Engineer: The target is a DUF3168 domain-containing protein.

Target sequence: MTPWDLQKSLIAEIEELLAQMQLKNAAGEDVFGVKGYEQRLPEITDDEEDQSQFFPYFIVRIEEGNTPTDDEPWLVGTTVLFGICDYNKETNGHRTILEMITKITNRFLERPLLDSKFRANQNVSFALQDEDTYPFYFGAIDIKFYVPKIGRSDDWS

Starting binder: SMPKRQARLALRIAELILKYVGGSEKDKQFYQAANGLDDDDPRYDQLIARIKAKIKEYKRLLAQ

The predicted pose of the binder on its target:
């Protein structure tokens, strides 16, 4: 088991948490749920493509890791980034981002254990951006996870 | 710390915005059309400039 299994597990959990959300893609078509990406969006190499093809999405980034003390597991920092479309000027796309943040943070604050392996630290942070990027809206969550040390053969192996 | 944690979140968001808005001429044209802006309206370039400045500042803070 590696720290990077956390990234895959977190993506799968967030995709499940958001699976029933009805959103729009960049073409204005109804979609359900939000696709997750590891570390970054794919590179655009076709002159006829643009980043709008990925909406709605989230990204799980692994930021850093450390062992806080000799007796503690790895503490691995993650950032979850979101991008959505909302073409309705009467609605507030920031509210949809806040709904996503609320669903995810509540899940991990209520039930910190992920896949019986990783434990969410209870000190979470989130942010929305405040630039006028209509029709696109963005936000982020910072969640840290305790991850078992590699090579432990006692209580966790 | 809280200052670096906040800066990292803001940096990640700003980088994501820049990748979309600063990616191609197609992205600029889409922004202009969606916001009812003429081709020479300065708001897109001003937005890009603000985002680039934010990224530079946050990278500086995180490097300390």
């Amino acid at each position: 088991m590696t720290p990077w299994d956390l990234q895959k597990s977190l993506i799968a959990e967030i995709e499940e948490l958001l699976a029933q959300m009805q959103l729009k893609n960049a073409a204005g078509e109804d979609v359900f749920g939000v696709k997750g990406y590891e570390q970054r969006l794919p590179e655009i190499t076709d002159d006829e493509e643009d980043q709008s093809q990925f909406f709605p999405y989230f990204i799980v980034r692994i930021e850093e890791g450390n062992t806080p003390t000799d007796d503690e597991p790895w503490l691995v920092g993650t950032t979850v980034l979101f991008g959505i479309c909302d073409y309705n000027k009467e609605t507030n796309g920031h509210r949809t981002i806040l709904e996503m943040i609320t669903k995810i943070t509540n899940r991990f604050l209520e039930r910190p254990l992920l896949d019986s392996k990783f434990r969410a630290n209870q000190n979470v942070s989130f942010a929305l951006q405040d630039e006028d990027t209509y029709p696109f809206y963005f936000g982020a969550i910072d969640i840290k996870f305790y991850v078992p040390k590699i090579g432990r053969s006692d209580d966790w192996s | 710390s809280m200052p670096k944690r906040q800066a990292r979140l803001a940096l990640r968001i700003a980088e994501l915005i820049l990748k979309y808005v600063g990616g191609s001429e197609k992205d600029k044209q889409f922004y202009q059309a969606a916001n009812g802006l003429d081709d020479d309206d300065p708001r897109y370039d001003q937005l890009i400039a603000r985002i680039k400045a934010k990224i530079k500042e946050y990278k500086r803070l995180l490097a300390q």

Analyst: All structures and binding outcomes here are computer predictions, not measurements.

Engineer: Any binding penalty from L9F/F30Y in the binder?

Analyst: Yes, a large predicted penalty. In helix 1, Phe9 keeps leucine's contacts with the target strands around Ala127 and Ala140 and adds Thr79. In helix 2, Tyr30 hydrogen-bonds to target Tyr87, which Phe30 only rests against. These contacts don't explain the loss.

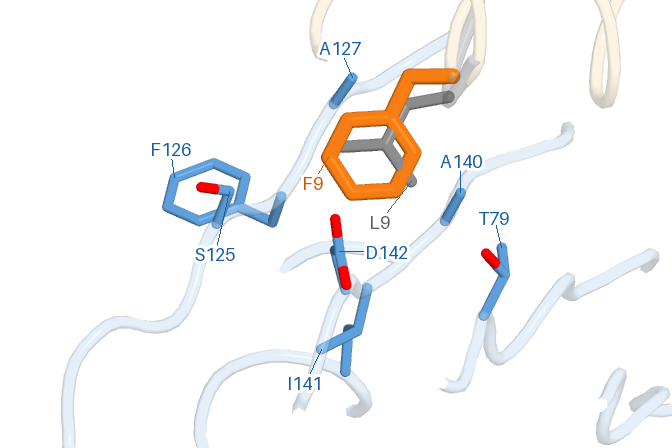
L9F beside target Ala127 and Ala140, with the old side chain gray, the new one orange and target residues blue. Each close-up shows one of several predicted models, with close polar atoms joined by dashes; the description keeps to bonds found in a majority of the models.

Engineer: Can I13K be regarded as beneficial for engaging the target?

Analyst: No, it is predicted to be severely detrimental. The binder's Ile13, in helix 1, lies against target Ala127, Leu128, Gln129, Gly139 and Ala140. Lysine cannot be placed reliably, but burying a charge on this largely nonpolar patch is probably costly.

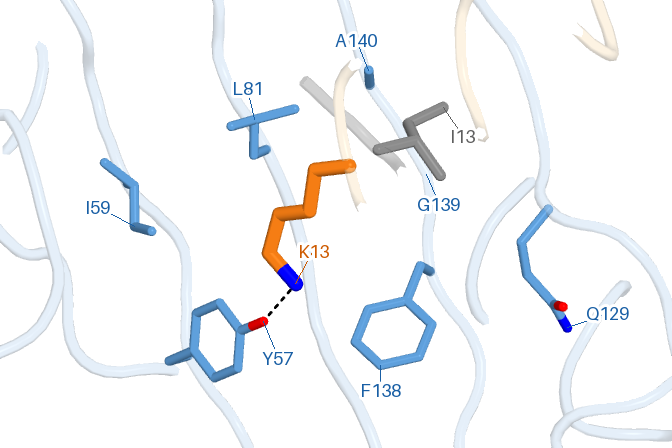
I13K with target Leu81, Phe138 and Ala140.

Engineer: Up, down, or flat: binding after R8G/A34L?

Analyst: Down, by prediction. Glycine in helix 1 gives up Arg8's salt bridges to target Glu64 and Asp142. In helix 2, Leu34 extends alanine's contact with target Tyr134 to Tyr87 and Pro135. Lost charge pairing or a floppier helix could be responsible, but neither substitution is isolated.

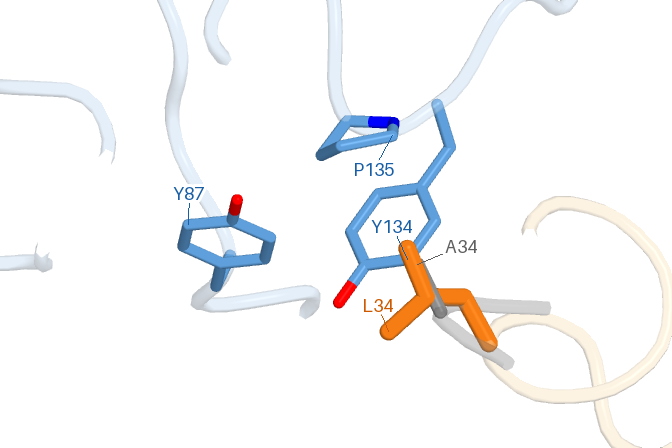
A34L with target Tyr87, Tyr134 and Pro135.

Engineer: Before I put R8N/I13Y on the order sheet, does it hurt binding?

Analyst: Yes, predicted binding suffers badly. The binder's Asn8 loses the salt bridges and only grazes target Glu63. Its Tyr13 hydrogen-bonds to the target backbone at Gln129 and Phe138 but leaves Ala127, Gly139 and Ala140, suggesting the ring fits poorly in isoleucine's place.

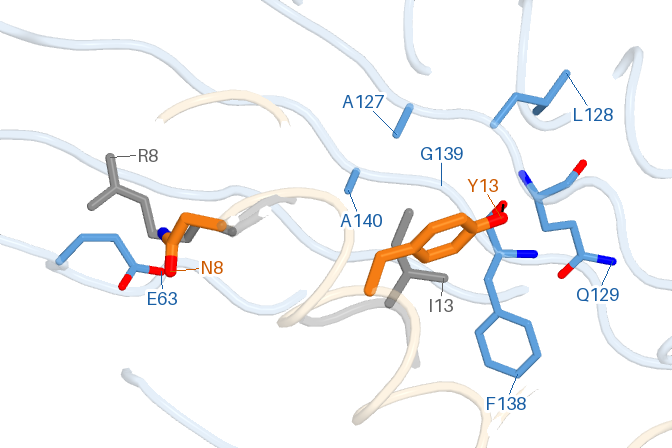
R8N/I13Y with target Glu63, Gln129 and Phe138.

Engineer: What is the expected binding outcome of L9Y?

Analyst: Probably greatly diminished binding. The binder's Leu9 spans target Ser125 to Ala127 and Ala140 to Asp142, whereas tyrosine touches only Asp142. The bulky, polar-tipped ring seems unable to settle against those strands.

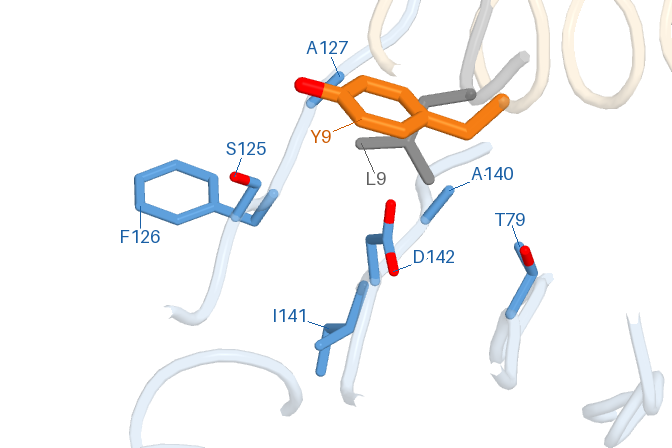
L9Y with target Ala127, Ala140 and Asp142.

Engineer: Would the A10K variant bind better or worse than the parent?

Analyst: Better, in the prediction. Ala10 in helix 1 has no lasting target contact. Lysine reaches target Ala127, hydrogen-bonds to the Leu128 backbone and forms a salt bridge with Asp130, so its length and charge appear to suit this acidic loop. A10K is carried forward in the new parent.

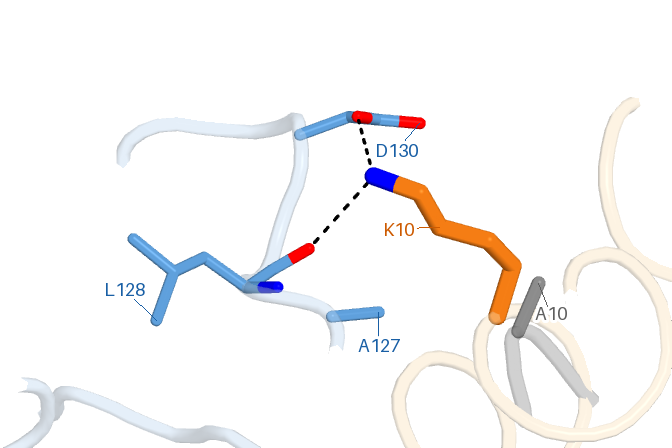
A10K with target Ala127, Leu128 and Asp130.

Engineer: Any binding penalty from F30K?

Analyst: None predicted, and no bonus either. The binder trades ring contacts with target Pro135 and Phe136 for a salt bridge to Asp50, and the two may offset each other. The parent keeps Phe30.

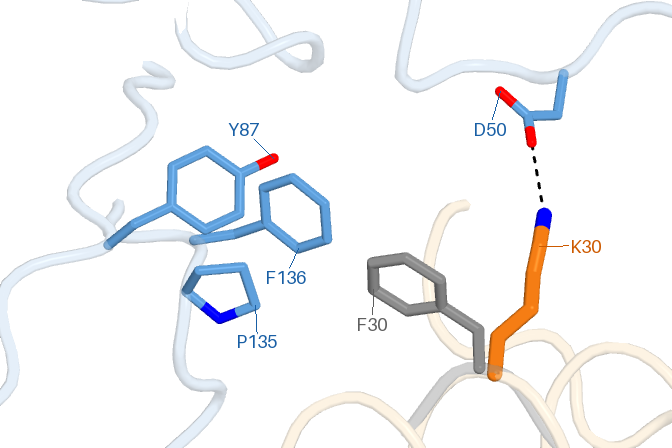
F30K with target Asp50, Pro135 and Phe136.

Engineer: Can I13L/L47H be regarded as beneficial?

Analyst: No, it is detrimental to modelled binding. The binder's Leu13 picks up target Leu81 and Phe138 but loses Gln129. In helix 3, His47 replaces leucine's contacts with target Glu131 and Thr133 with a hydrogen bond to the Asp132 backbone. Isoleucine's shape may matter, though either substitution could be responsible.

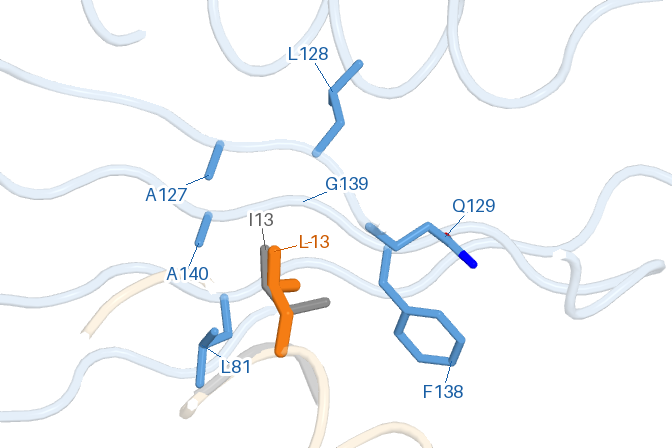
I13L with target Leu81, Gln129 and Phe138.

Engineer: Up, down, or flat after L47K?

Analyst: Flat, as computed. The binder's Lys47 exchanges leucine's packing for a salt bridge to target Glu131 and a hydrogen bond to the Asp132 backbone. Meanwhile binder Lys54 loses its bridges to target Asp130 and Glu131, so one lysine may simply displace another. Leu47 stays in the parent.

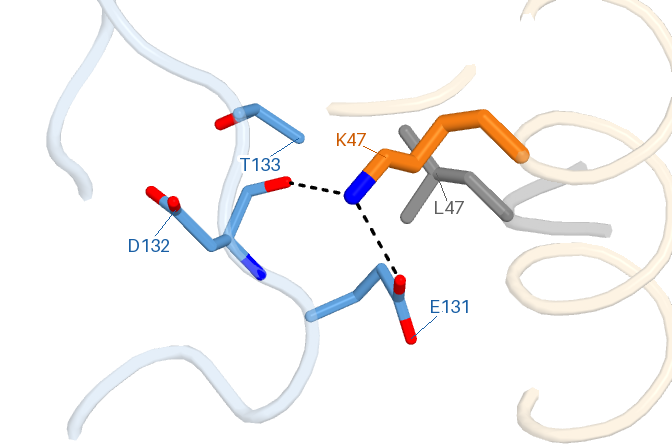
L47K with target Glu131, Asp132 and Thr133.

Engineer: Before I order L9F by itself on this parent, does it hurt binding?

Analyst: Yes, predicted binding falls sharply. Phenylalanine retains target Ala127 and Asp142 but loses Ser125, Phe126 and Ala140, and binder Gln6 loses its hydrogen bond to the target backbone. Together with L9Y, this suggests the site has too little room for a ring.

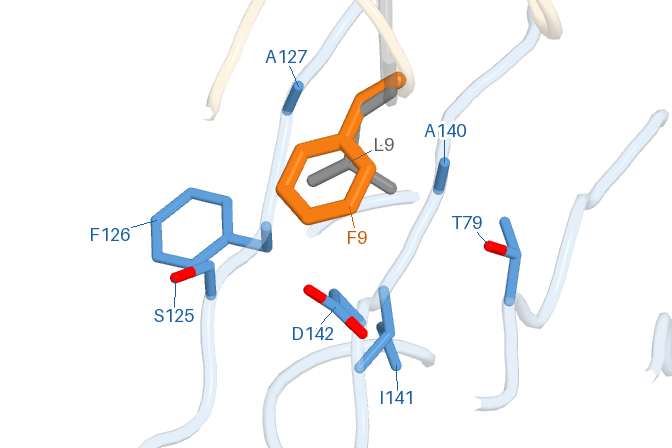
L9F with target Ser125, Phe126, Ala127 and Asp142.

Engineer: What outcome is expected from I17Q?

Analyst: Probably improved binding. In helix 1, Gln17 preserves isoleucine's contacts with target Thr133 and Phe138 while adding hydrogen bonds to Thr133 and the Glu131 backbone. The amide likely satisfies polar loop groups that a hydrocarbon cannot. I17Q joins A10K in the parent.

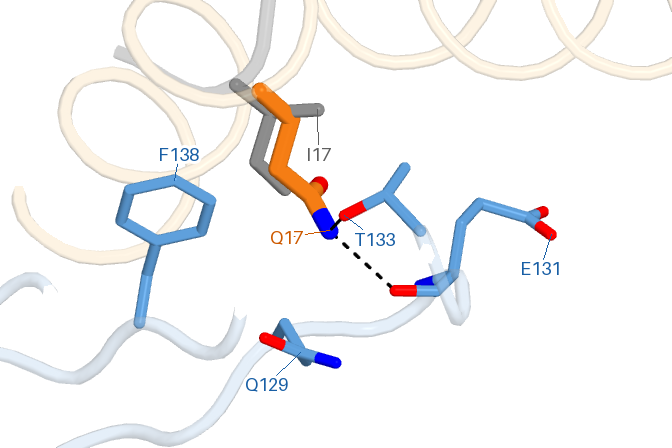
I17Q with target Glu131, Thr133 and Phe138.

Engineer: Would K54H bind better or worse than that parent?

Analyst: Neither; the prediction is about the same. In helix 3, His54 touches target Asp130 as lysine does and adds a hydrogen bond to Glu131. That bond may gain little in competition with water. The parent keeps Lys54.

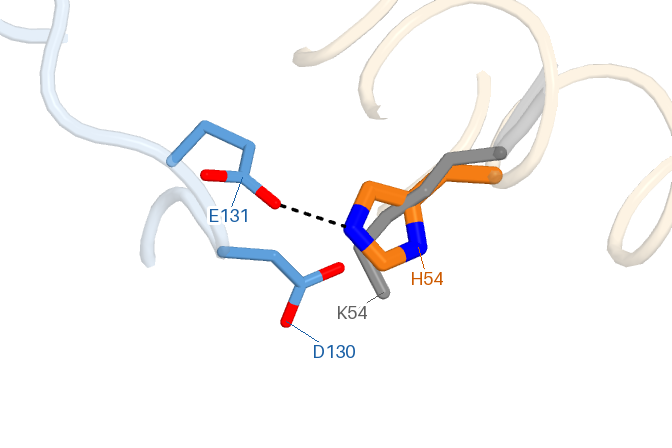
K54H with target Asp130 and Glu131.

Engineer: Any penalty from K10V/I13G?

Analyst: Yes, a heavy one in predicted binding. The binder's Val10 makes a backbone hydrogen bond to target Gln129 but forfeits lysine's links to Leu128 and Asp130. Its Gly13 merely brushes target Leu81 and Gln129, probably leaving a hollow where isoleucine sits. Both losses could contribute.

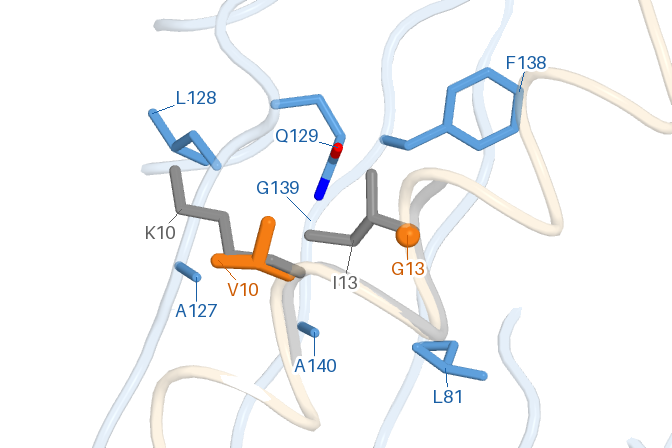
K10V/I13G with target Leu81, Leu128 and Gln129.

Engineer: Can L16Y/Y20S be regarded as beneficial for engagement?

Analyst: Yes, it is predicted to be beneficial. In helix 1, Tyr16 keeps leucine's contacts with target Leu81 and Phe138 and also reaches Leu41, Tyr57 and Ile59. The binder's Ser20 stays against target Phe55 and Phe136 but gives up tyrosine's hydrogen bonds to Tyr57 and the Gln51 backbone. Shrinking one side chain may make room for the other, though this trial cannot divide the credit. Both enter the parent.

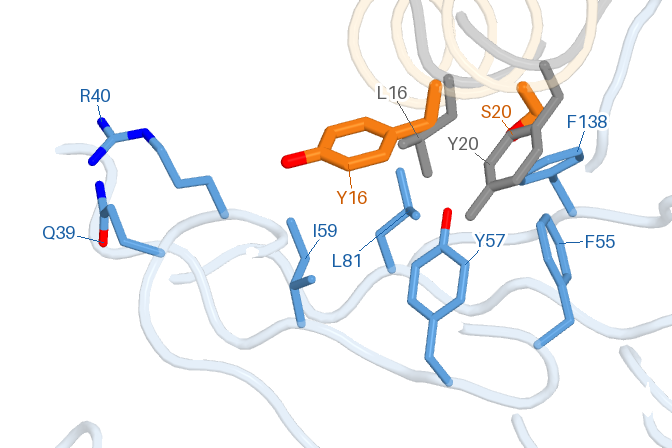
L16Y/Y20S with target Phe55, Tyr57, Ile59, Leu81 and Phe138.

Engineer: Up, down, or flat: binding after R8M/R12Q?

Analyst: Flat, in the prediction. The binder loses salt bridges from Arg8 to target Glu64 and from Arg12 to target Glu63. However, Gln12 in helix 1 hydrogen-bonds to target Arg61 and Glu63 and removes a positive charge beside Arg61, which may compensate. The parent keeps both arginines.

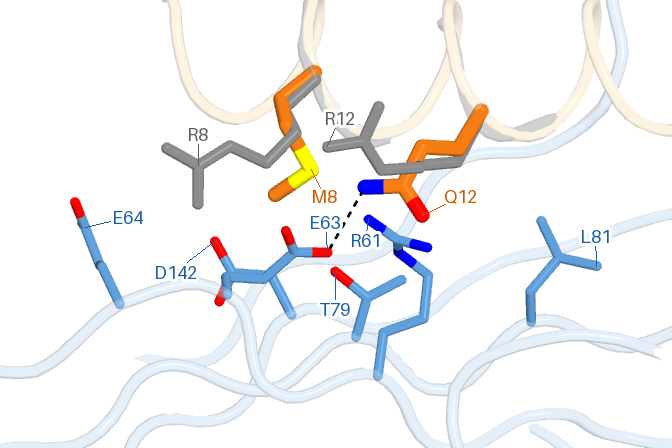
R8M/R12Q with target Arg61, Glu63 and Glu64.

Engineer: Before R50H/Y58A goes on the order sheet, does it hurt binding?

Analyst: No, it is expected to be essentially neutral. In helix 3, His50 turns a salt bridge with target Glu131 into a hydrogen bond, and Ala58 drops tyrosine's hydrogen bond to target Asp130. The binder's Lys54 gains a salt bridge to that aspartate, perhaps making up the difference. Neither substitution is kept.

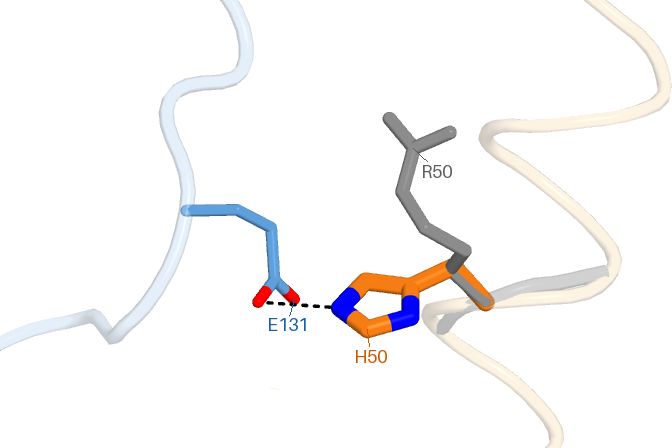
R50H with target Glu131.

Engineer: Which design ranks best overall?

Analyst: The A10K/L16Y/I17Q/Y20S variant, which is predicted to bind far better than the start and has a confidently modelled interface.

Its sequence: SMPKRQARLKLRIAEYQLKSVGGSEKDKQFYQAANGLDDDDPRYDQLIARIKAKIKEYKRLLAQ

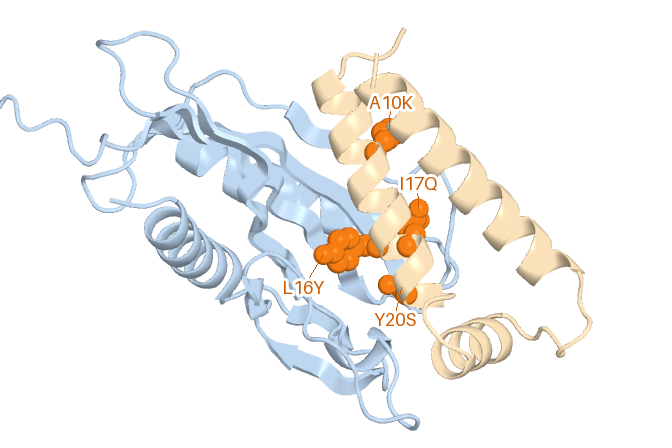
The whole complex, with the target pale blue, the binder pale orange and the A10K/L16Y/I17Q/Y20S side chains as orange spheres.

Engineer: What does this target want from a binder?

Analyst: The predictions favor an interface carried by helix 1, with aliphatic Leu9 and Ile13 against the target strands around Ala127 and Ala140. Beside that core, they favor a long, positive Lys10 and a hydrogen-bonding Gln17 on the binder, facing the target loop from Asp130 to Thr133. They also favor an aromatic Tyr16 paired with a small Ser20, facing the hydrophobic patch around target Tyr57 and Phe138.

Binder positions 30, 47, 50, 54 and 58 tolerate some substitutions without predicted gain, as do 8 and 12 when changed together. The predictions argue against rings at binder position 9 and lysine at 13. Tyrosine, leucine and glycine at 13 also look unfavorable, though that evidence comes only from paired substitutions.